The target is the flagellar assembly factor FliW from a Chloroflexota bacterium: MDNTPLSDTAAPSDSTIVFPTGLVGCESWKRFLLLVDDEEELPVAVLRCLDDPDVELMVTDPNLALPEYRVDLSEADRALMQLAEDEQPQLFCTLSIDQDGSVTANLLGPLAINARARRGKQLVLADSQYSTRHLVARVSATDTCSDEGGSCSS

The starting binder is a nanobody, numbered sequentially along its chain: DVQLVESGGGLVQPGGSLRLSCAASGDFKFILANGWYRQAPGKQRELVATIFAGGFTKYADSVKGRFTISRDNAKNTVYLQMNSLRPEDTAVYYCNAIVFDYSGGWVGYWGQGTLVTVSS

Here is the predicted structure of the unmutated complex.
């Protein structure tokens, strides 16, 4: 069946998520769109910054990167995000692709988003053991280069 | 296993164009991202362009406006259209794919590379 197009929601202001304190180190990046491809059921999404058109961040559920990932929110964080009592935010971690093709996740600085109120905050879990560069995808074993500068090929 | 096969490299004059292709085959659940990287002799491999699942793209500053990355999902093939080529674009070009495999893991794969030479 069918082809029914669906919600006609394209208005940027209706989908905009505000990070009132911006991102860590980039506090001017405050307004984002969370772009999800529901048709493909992909485990990744993109946060596109409306304040800087060159800024897009690939994000994923931190539990796909590290099972049992947990975050405790302070009362101040909950208030900033306008979370209701017992309401839980959606958590995201940013992904980076390194020059060797490895994919890492920033689990120390996750993004918490209240999707209902469209407000988010990047947290800094300074007392945790989480890494800013948690390895998520490794290079295949058949693609390993030798340390002596051997050529890398499949 | 997943295999990536690049094609389309060759010799071209400055100002010319080439189109690189990278076909993915093998056993995987999703391709989450594809990238093109290049490595000139004696230099580090550098990112040229990335296309994410969902169609979002990023480009290195040195190629913006000249190169276009695209993907044909039906063929699991990613392309790099290279226009207005310059001698400094001479390099071996490698495609990359980050896949989500059926075991629930994220795995990166590289192709063998294809040589692009821009020379008068």
């Amino acid at each position: 069946m069918d082809n029914t197009p669906l919600s006609d929601t394209a208005a940027p202001s209706d989908s905009t998520i505000v990070f009132p304190t911006g991102l860590v180190g980039c506090e001017s990046w405050k307004r984002f769109l969370l772009l999800v491809d529901d048709e493909e059921e992909l485990p990744v999404a993109v946060l596109r910054c409306l304040d800087d058109p060159d800024v897009e961040l690939m994000v994923t559920d931190p539990n796909l990167a590290l099972p049992e990932y947990r975050v405790d929110l302070s009362e101040a964080d909950r208030a900033l995000m306008q979370l209701a009592e017992d309401e839980q935010p959606q958590l995201f971690c940013t992904l980076s692709i390194d020059q060797d093709g490895s994919v890492t996740a920033n689990l120390l600085g996750p993004l918490a988003i209240n999707a209902r109120a469209r407000r988010g905050k990047q947290l800094v879990l300074a007392d945790s053991q989480y890494s800013t560069r948690h390895l998520v995808a490794r290079v295949s074993a058949t693609d390993t280069c030798s340390d002596e500068g051997g050529s890398c090929s499949s | 296993d997943v295999q990536l096969v690049e094609s389309g490299g060759g010799l071209v004059q400055p100002g010319g164009s080439l189109r690189l292709s990278c076909a993915a085959s093998g056993d995987f659940k999703f391709i989450l991202a594809n990238g093109w990287y290049r490595q000139a002799p004696g230099k580090q491999r550098e990112l040229v362009a990335t296309i994410f699942a969902g169609g979002f793209t990023k480009y290195a500053d040195s190629v913006k406006g000249r190169f276009t990355i695209s993907r044909d999902n039906a063929k699991n093939t990613v392309y790099l259209q290279m226009n207005s080529l310059r001698p400094e674009d001479t390099a071996v070009y490698y495609c990359n794919a980050i896949v989500f495999d059926y075991s629930g893991g994220w795995v990166g794969y590289w192709g063998q590379g294809t040589l692009v030479t821009v020379s008068s």

Every structure and binding effect described here is computed, not measured.

What happens to binding if we go with L32P, F56K and G108E? It is predicted to get far weaker, with no reliable bound structure. In the starting binder, L32 in CDR1 rests against target P43, F56 in CDR2 grazes target E56, and G108 in CDR3 forms backbone hydrogen bonds with target R138 and S140. Proline could distort its loop, or glutamate crowd that backbone pairing, but we cannot separate the edits. The starting design remains the current lead.

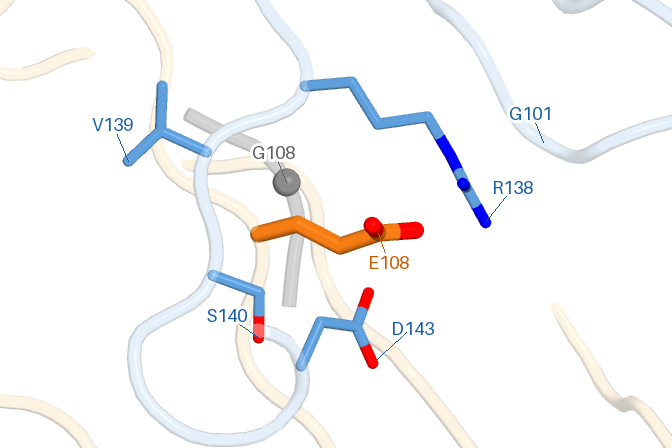
G108E near target R138, V139 and S140, with the old side chain gray, the new one orange and target residues blue. The close-ups each come from a single predicted structure, whose polar contacts are dashed; some don't hold up in repeat predictions, and the text doesn't count them.

Do G54Y and W106F make the binder less effective? No, the prediction is more effective. Binder G54 in CDR2 has no lasting contact, whereas tyrosine lies against target A45 and V46 and hydrogen-bonds to the backbone of V44. In CDR3, the smaller F106 gives up target L95 but keeps V44, V136 and A137. The tyrosine plausibly helps by covering nonpolar surface while satisfying a backbone group. Both edits go into the current lead.

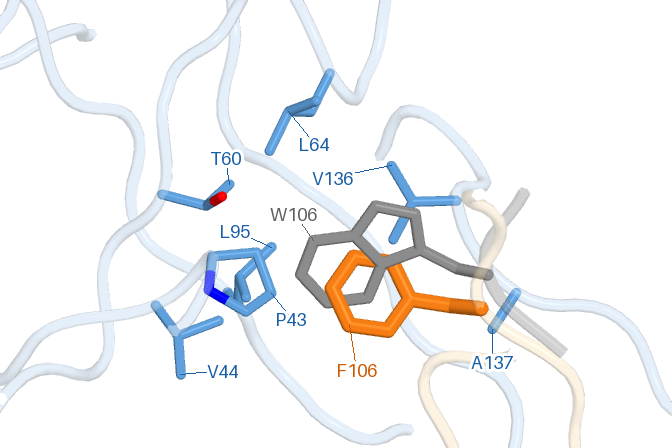
W106F beside target V44, L95, V136 and A137.

Would you expect Y54R with F100M to push affinity up or down? Down, by prediction. Arginine reaches target L35 and the backbone of V36, abandoning the tyrosine's contacts with V44, A45 and V46, and the binder shifts. In CDR3, M100 meets target P43 just as phenylalanine does. A flexible, charged chain probably suits the greasy patch less well than a flat ring. Neither edit is kept.

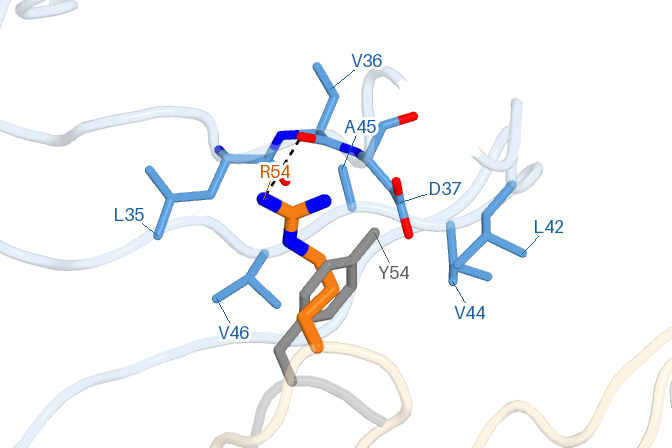
Y54R among target L35, V36, V44, A45 and V46.

How does binding respond to A33V, A53S and D101T? It weakens in the model. Valine at CDR1 position 33 turns a glancing contact with target I97 into a firmer one, S53 in CDR2 just brushes target V44, and CDR3 position 101 has no stable partner before or after. The binder moves on the target, but these contacts do not explain the loss. The current lead stays.

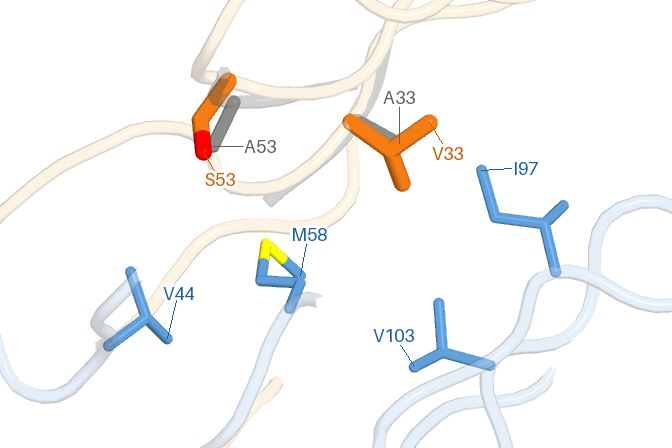
A33V and A53S near target V44, M58 and I97, with the old binder laid onto the new pose.

Is the binder less effective with F52M, I98V and D101T? No, it is expected to be more effective. In CDR2, methionine keeps the phenylalanine's contacts with target M58 and I97. In CDR3, V98 retains target V103 and trades I97 for A137, while T101 still has no steady partner. Binder A33 and T50 now settle against target I97, so slimmer side chains may let the surfaces nest more closely. All three edits carry forward.

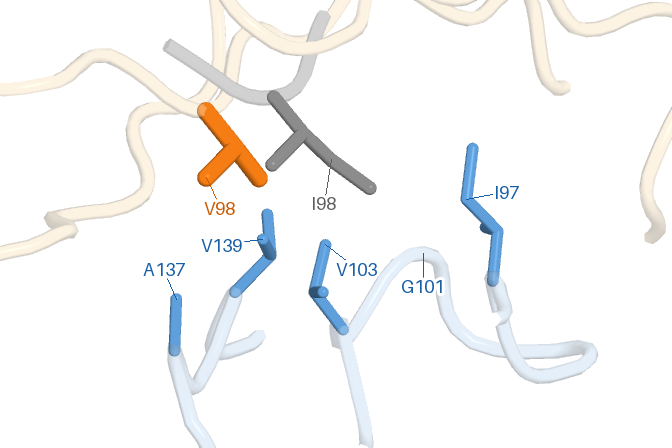
I98V with target I97, V103 and A137.

Which way do K29Y, A33V and K58N move affinity? Neither way, the prediction suggests. In CDR1, K29 only skims target E41, while tyrosine hydrogen-bonds to the backbone of E40 and E41 and leans on P43. Binder position 33 meets target I97 either way, and CDR2 position 58 stays out of contact. Meanwhile binder Y54 loses target L42 and framework W110 loses target S140, perhaps cancelling the gains. The current lead is unchanged.

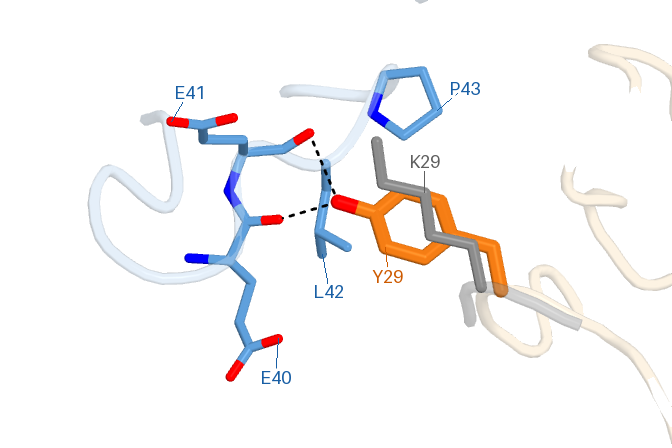
K29Y alongside target E40, E41 and P43.

What happens if we combine K29Y and A33V with F56I? Predicted binding improves. Binder Y29 bonds to the backbone of target E40, and V33 sits against target I97. Isoleucine keeps target V46 and E56 while releasing L57 and M58, and nearby binder Y54 gains target V36. Since the previous mutant shares the first two edits, the difference points to adding F56I or retaining K58. A smaller residue at 56 may give the tyrosine room. This mutant becomes the current lead.

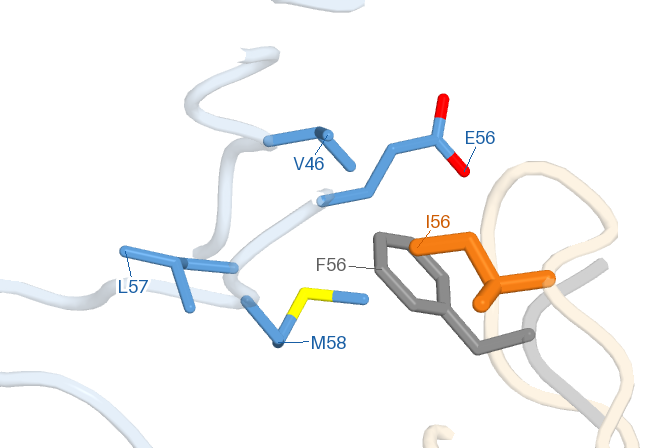
F56I next to target V46, E56, L57 and M58.

Do F30M and G108Q render the binder less effective? Yes, according to the model. In CDR1, methionine keeps target L42 and P43 but loses the phenylalanine's contact with V44. Binder Q108 preserves the backbone pairing with target S140, extends it to R138 and touches V139. Yet binder W110 loses V139, and binder L32 loses target V103. The glutamine may be displacing a useful neighbour, so added contacts need not mean a better fit. We keep neither edit.

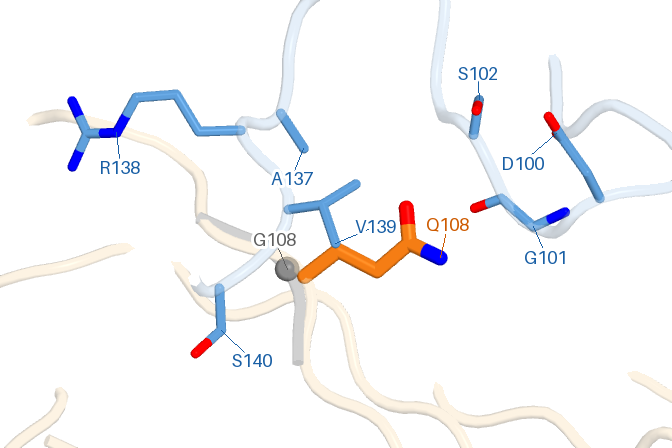
G108Q beside target R138, V139 and S140.

Up or down: where does affinity go with F100T, F106M and G108S? The computed direction is down. Binder T100 still meets target P43, and M106 still meets V136. Binder S108 adds hydrogen bonds to the backbone of target G101 and R138. However, the binder shifts, and its F30 comes away from target P43 and V44. Removing two aromatic rings may cost more than the new bonds return. The current lead holds.

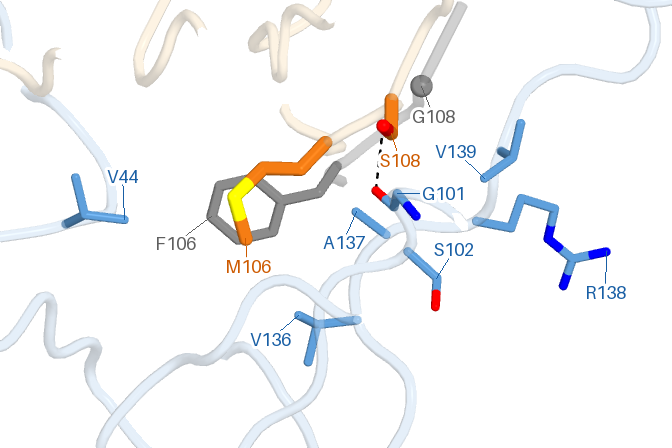
G108S and F106M near target G101, V136, R138 and V139.

What do I56P, G104D and F106W do to binding? They are predicted to weaken it greatly. Proline loses target V46 and scarcely reaches E56, while CDR3 position 104 remains without a partner. Tryptophan at 106 adds target P43, V44 and A137 to V136, but the binder shifts and its Y54 loses backbone hydrogen bonds to target D37 and V44. Proline may deform CDR2, or the larger ring may push the binder out of place. All three are dropped.

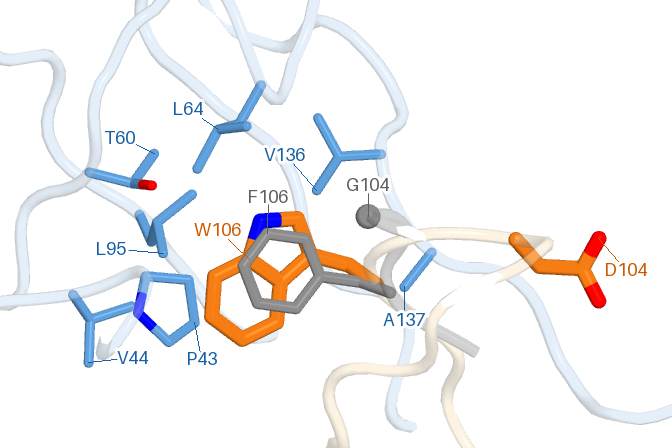
F106W and G104D, with target P43, V44, V136 and A137.

Does the binder become less effective with Y29S and F106Y? Yes, in the prediction. Serine loses the tyrosine's hydrogen bond to the backbone of target E40, presumably being too short to reach. Binder Y106 keeps target V136 and adds A137, but brings a polar hydroxyl into largely nonpolar surroundings. Either change could be responsible, and neither is kept.

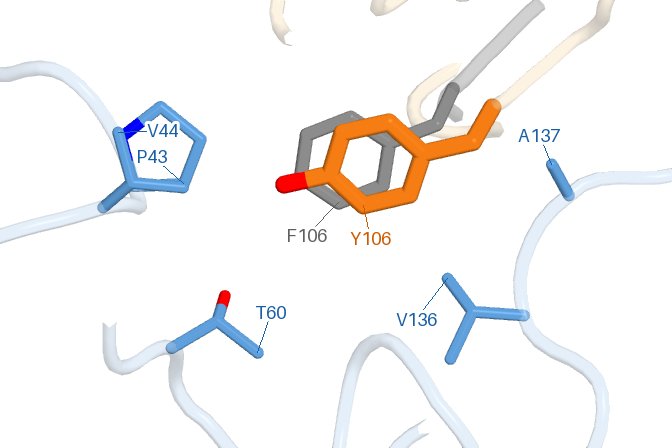
F106Y near target P43, V136 and A137.

Do A53S, F106V and Y109H raise affinity or lower it? They lower it sharply in the model. Binder S53 only brushes target V44 and M58, and V106 touches target V136 and A137. In CDR3, H109 loses the tyrosine's faint contact with target V139 and S140, while binder Y54 loses some contact with target D37. Valine may fill less space than the ring does, but these modest changes hardly explain so large a fall. The current lead stays.

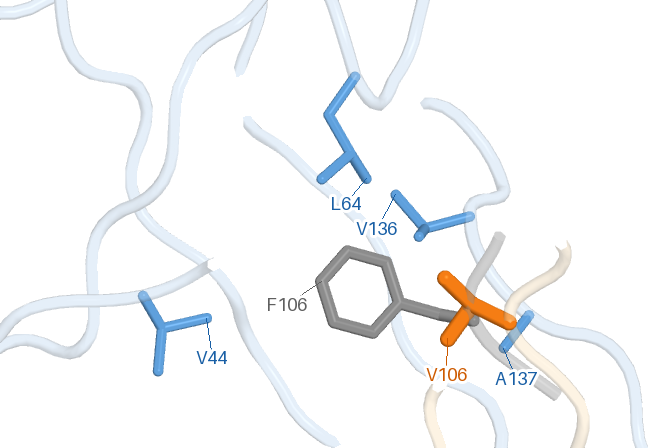
F106V with target V44, V136 and A137.

What becomes of binding with L32A, Y54G and G108A? It is predicted to be far weaker, and no dependable complex emerges. In the current lead, binder L32 nestles among target V44, M58, L95 and V103. Binder Y54 covers a patch including target V36, A45 and V46, and bonds to the backbone of D37 and V44. Cutting back both probably strips away much of the nonpolar interface, and alanine at 108 may also disturb the pairing with target S140. The mutant is set aside.

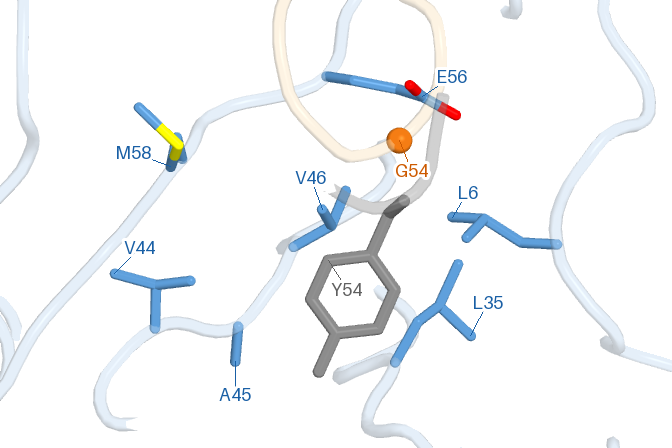
Y54G beside target V44, A45, V46 and M58.

Do V33P and F100T leave the binder less effective? Yes, far less by prediction, and it finds no convincing placement. Before the edits, binder V33 rests on target I97 and binder F100 on target P43. The earlier mutant carrying F100T still forms a modelled complex, which casts suspicion on proline: it removes a backbone hydrogen-bond donor and constrains the end of CDR1. Neither edit goes forward.

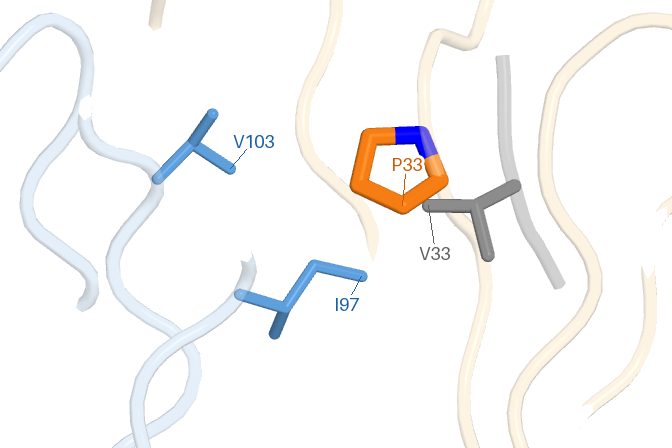
V33P near target I97 and V103.

What is your guess for Y29W, T50R and Y109R: affinity up or down? Up, the model says. Tryptophan exchanges the hydrogen bond to target E40 for broad contact with E41, L42 and P43. In CDR2, R50 keeps the threonine's contact with target I97. Binder R109 hydrogen-bonds to target S140, which tyrosine only grazes, and binder N96 gains target V139. The arginines may also suit this acidic target, though no salt bridge appears. All three join the current lead.

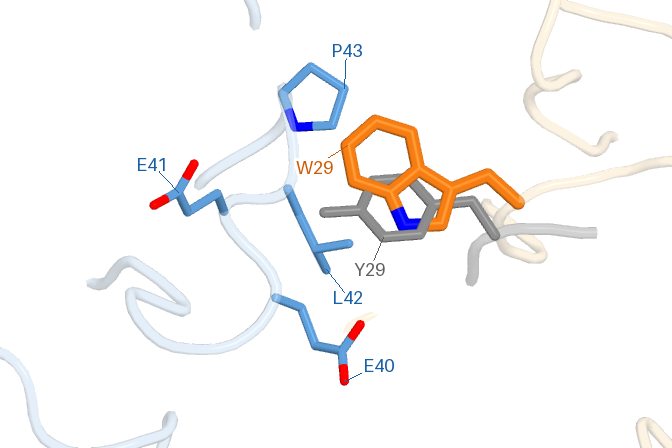
Y29W against target E40, E41, L42 and P43.

What happens to binding with W29K, R50T and R109Y, which restore the starting residues? It is expected to weaken. Lysine makes no lasting contact where tryptophan covers target E41, L42 and P43. Binder T50 still meets target I97, but Y109 loses the hydrogen bond to target S140, and framework Y37 loses its bond to the backbone of target G101. This supports the previous edits as a group without singling one out, and the current lead keeps them.

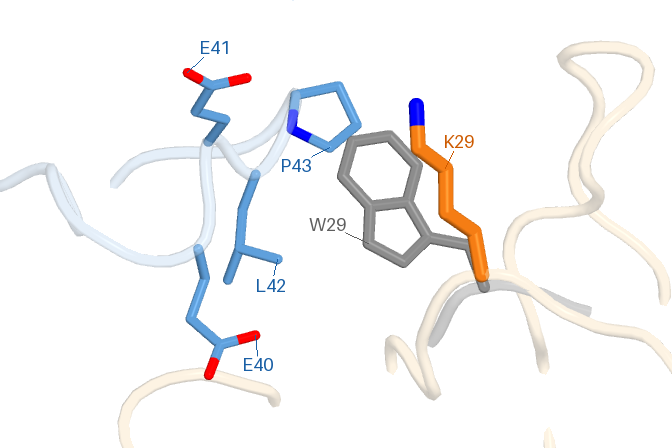
W29K beside target E41, L42 and P43.

Do F30N and F100W make the binder less effective? No, they are predicted to make it more effective. Asparagine gives up target P43 and V44, keeps L42, and hydrogen-bonds to the backbone of E40. Binder W100 holds target P43 and trades L64 for L42, while binder W29 withdraws from L42 and P43. The edits may complement each other, with the large ring covering the loop's nonpolar face and asparagine satisfying its backbone. Both are kept.

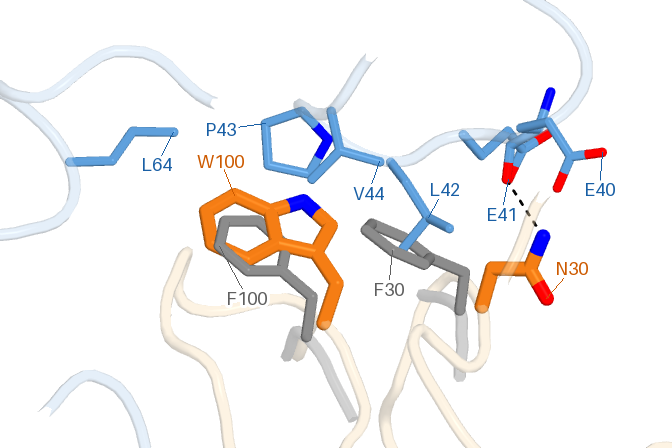
F30N and F100W around target E40, L42, P43 and V44.

This last mutant is the best design overall, with a confidently modelled interface and far better predicted binding than the start: DVQLVESGGGLVQPGGSLRLSCAASGDFWNILVNGWYRQAPGKQRELVARIMAYGITKYADSVKGRFTISRDNAKNTVYLQMNSLRPEDTAVYYCNAVVWTYSGGFVGRWGQGTLVTVSS

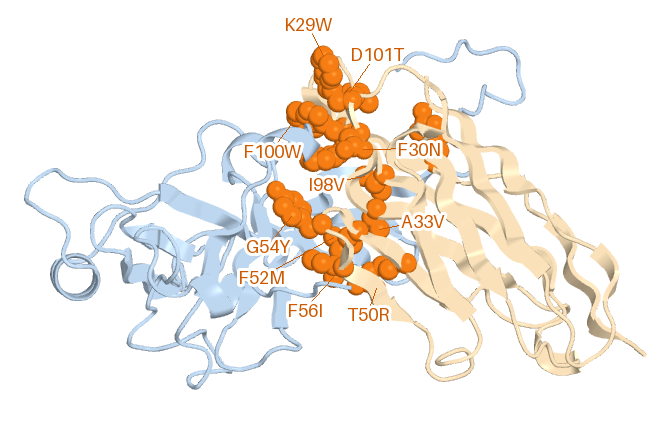
The final complex, with the target pale blue, the binder pale orange and side chains that differ from the start shown as orange spheres.

So what does FliW want from a binder? The predictions favor nonpolar cover for its exposed hydrophobic residues, together with hydrogen bonds to its backbone. Tyrosine at binder position 54 supplies both, lying across target V36, A45 and V46 and bonding to D37 and V44. Medium-sized hydrophobic side chains at binder positions 32, 33, 52, 56 and 98 suit the surface formed by target V44, V46, M58, I97 and V103.

Along the target loop from E40 to P43, the predictions favor tryptophans at binder positions 29 and 100, with asparagine at 30 bonding to the backbone. They favor phenylalanine at binder position 106, against target P43 and V136, and glycine at 108, which along with W110 pairs with the backbone of target S140. Arginines at binder positions 50 and 109 belong to the favored combination too.

The predictions disfavor prolines at binder positions 32, 33 and 56, stripping back L32 and Y54, and replacing G108 or F106. Because every mutant carries several edits, these preferences are inferred from combinations, and whether any of the designs really binds remains unknown.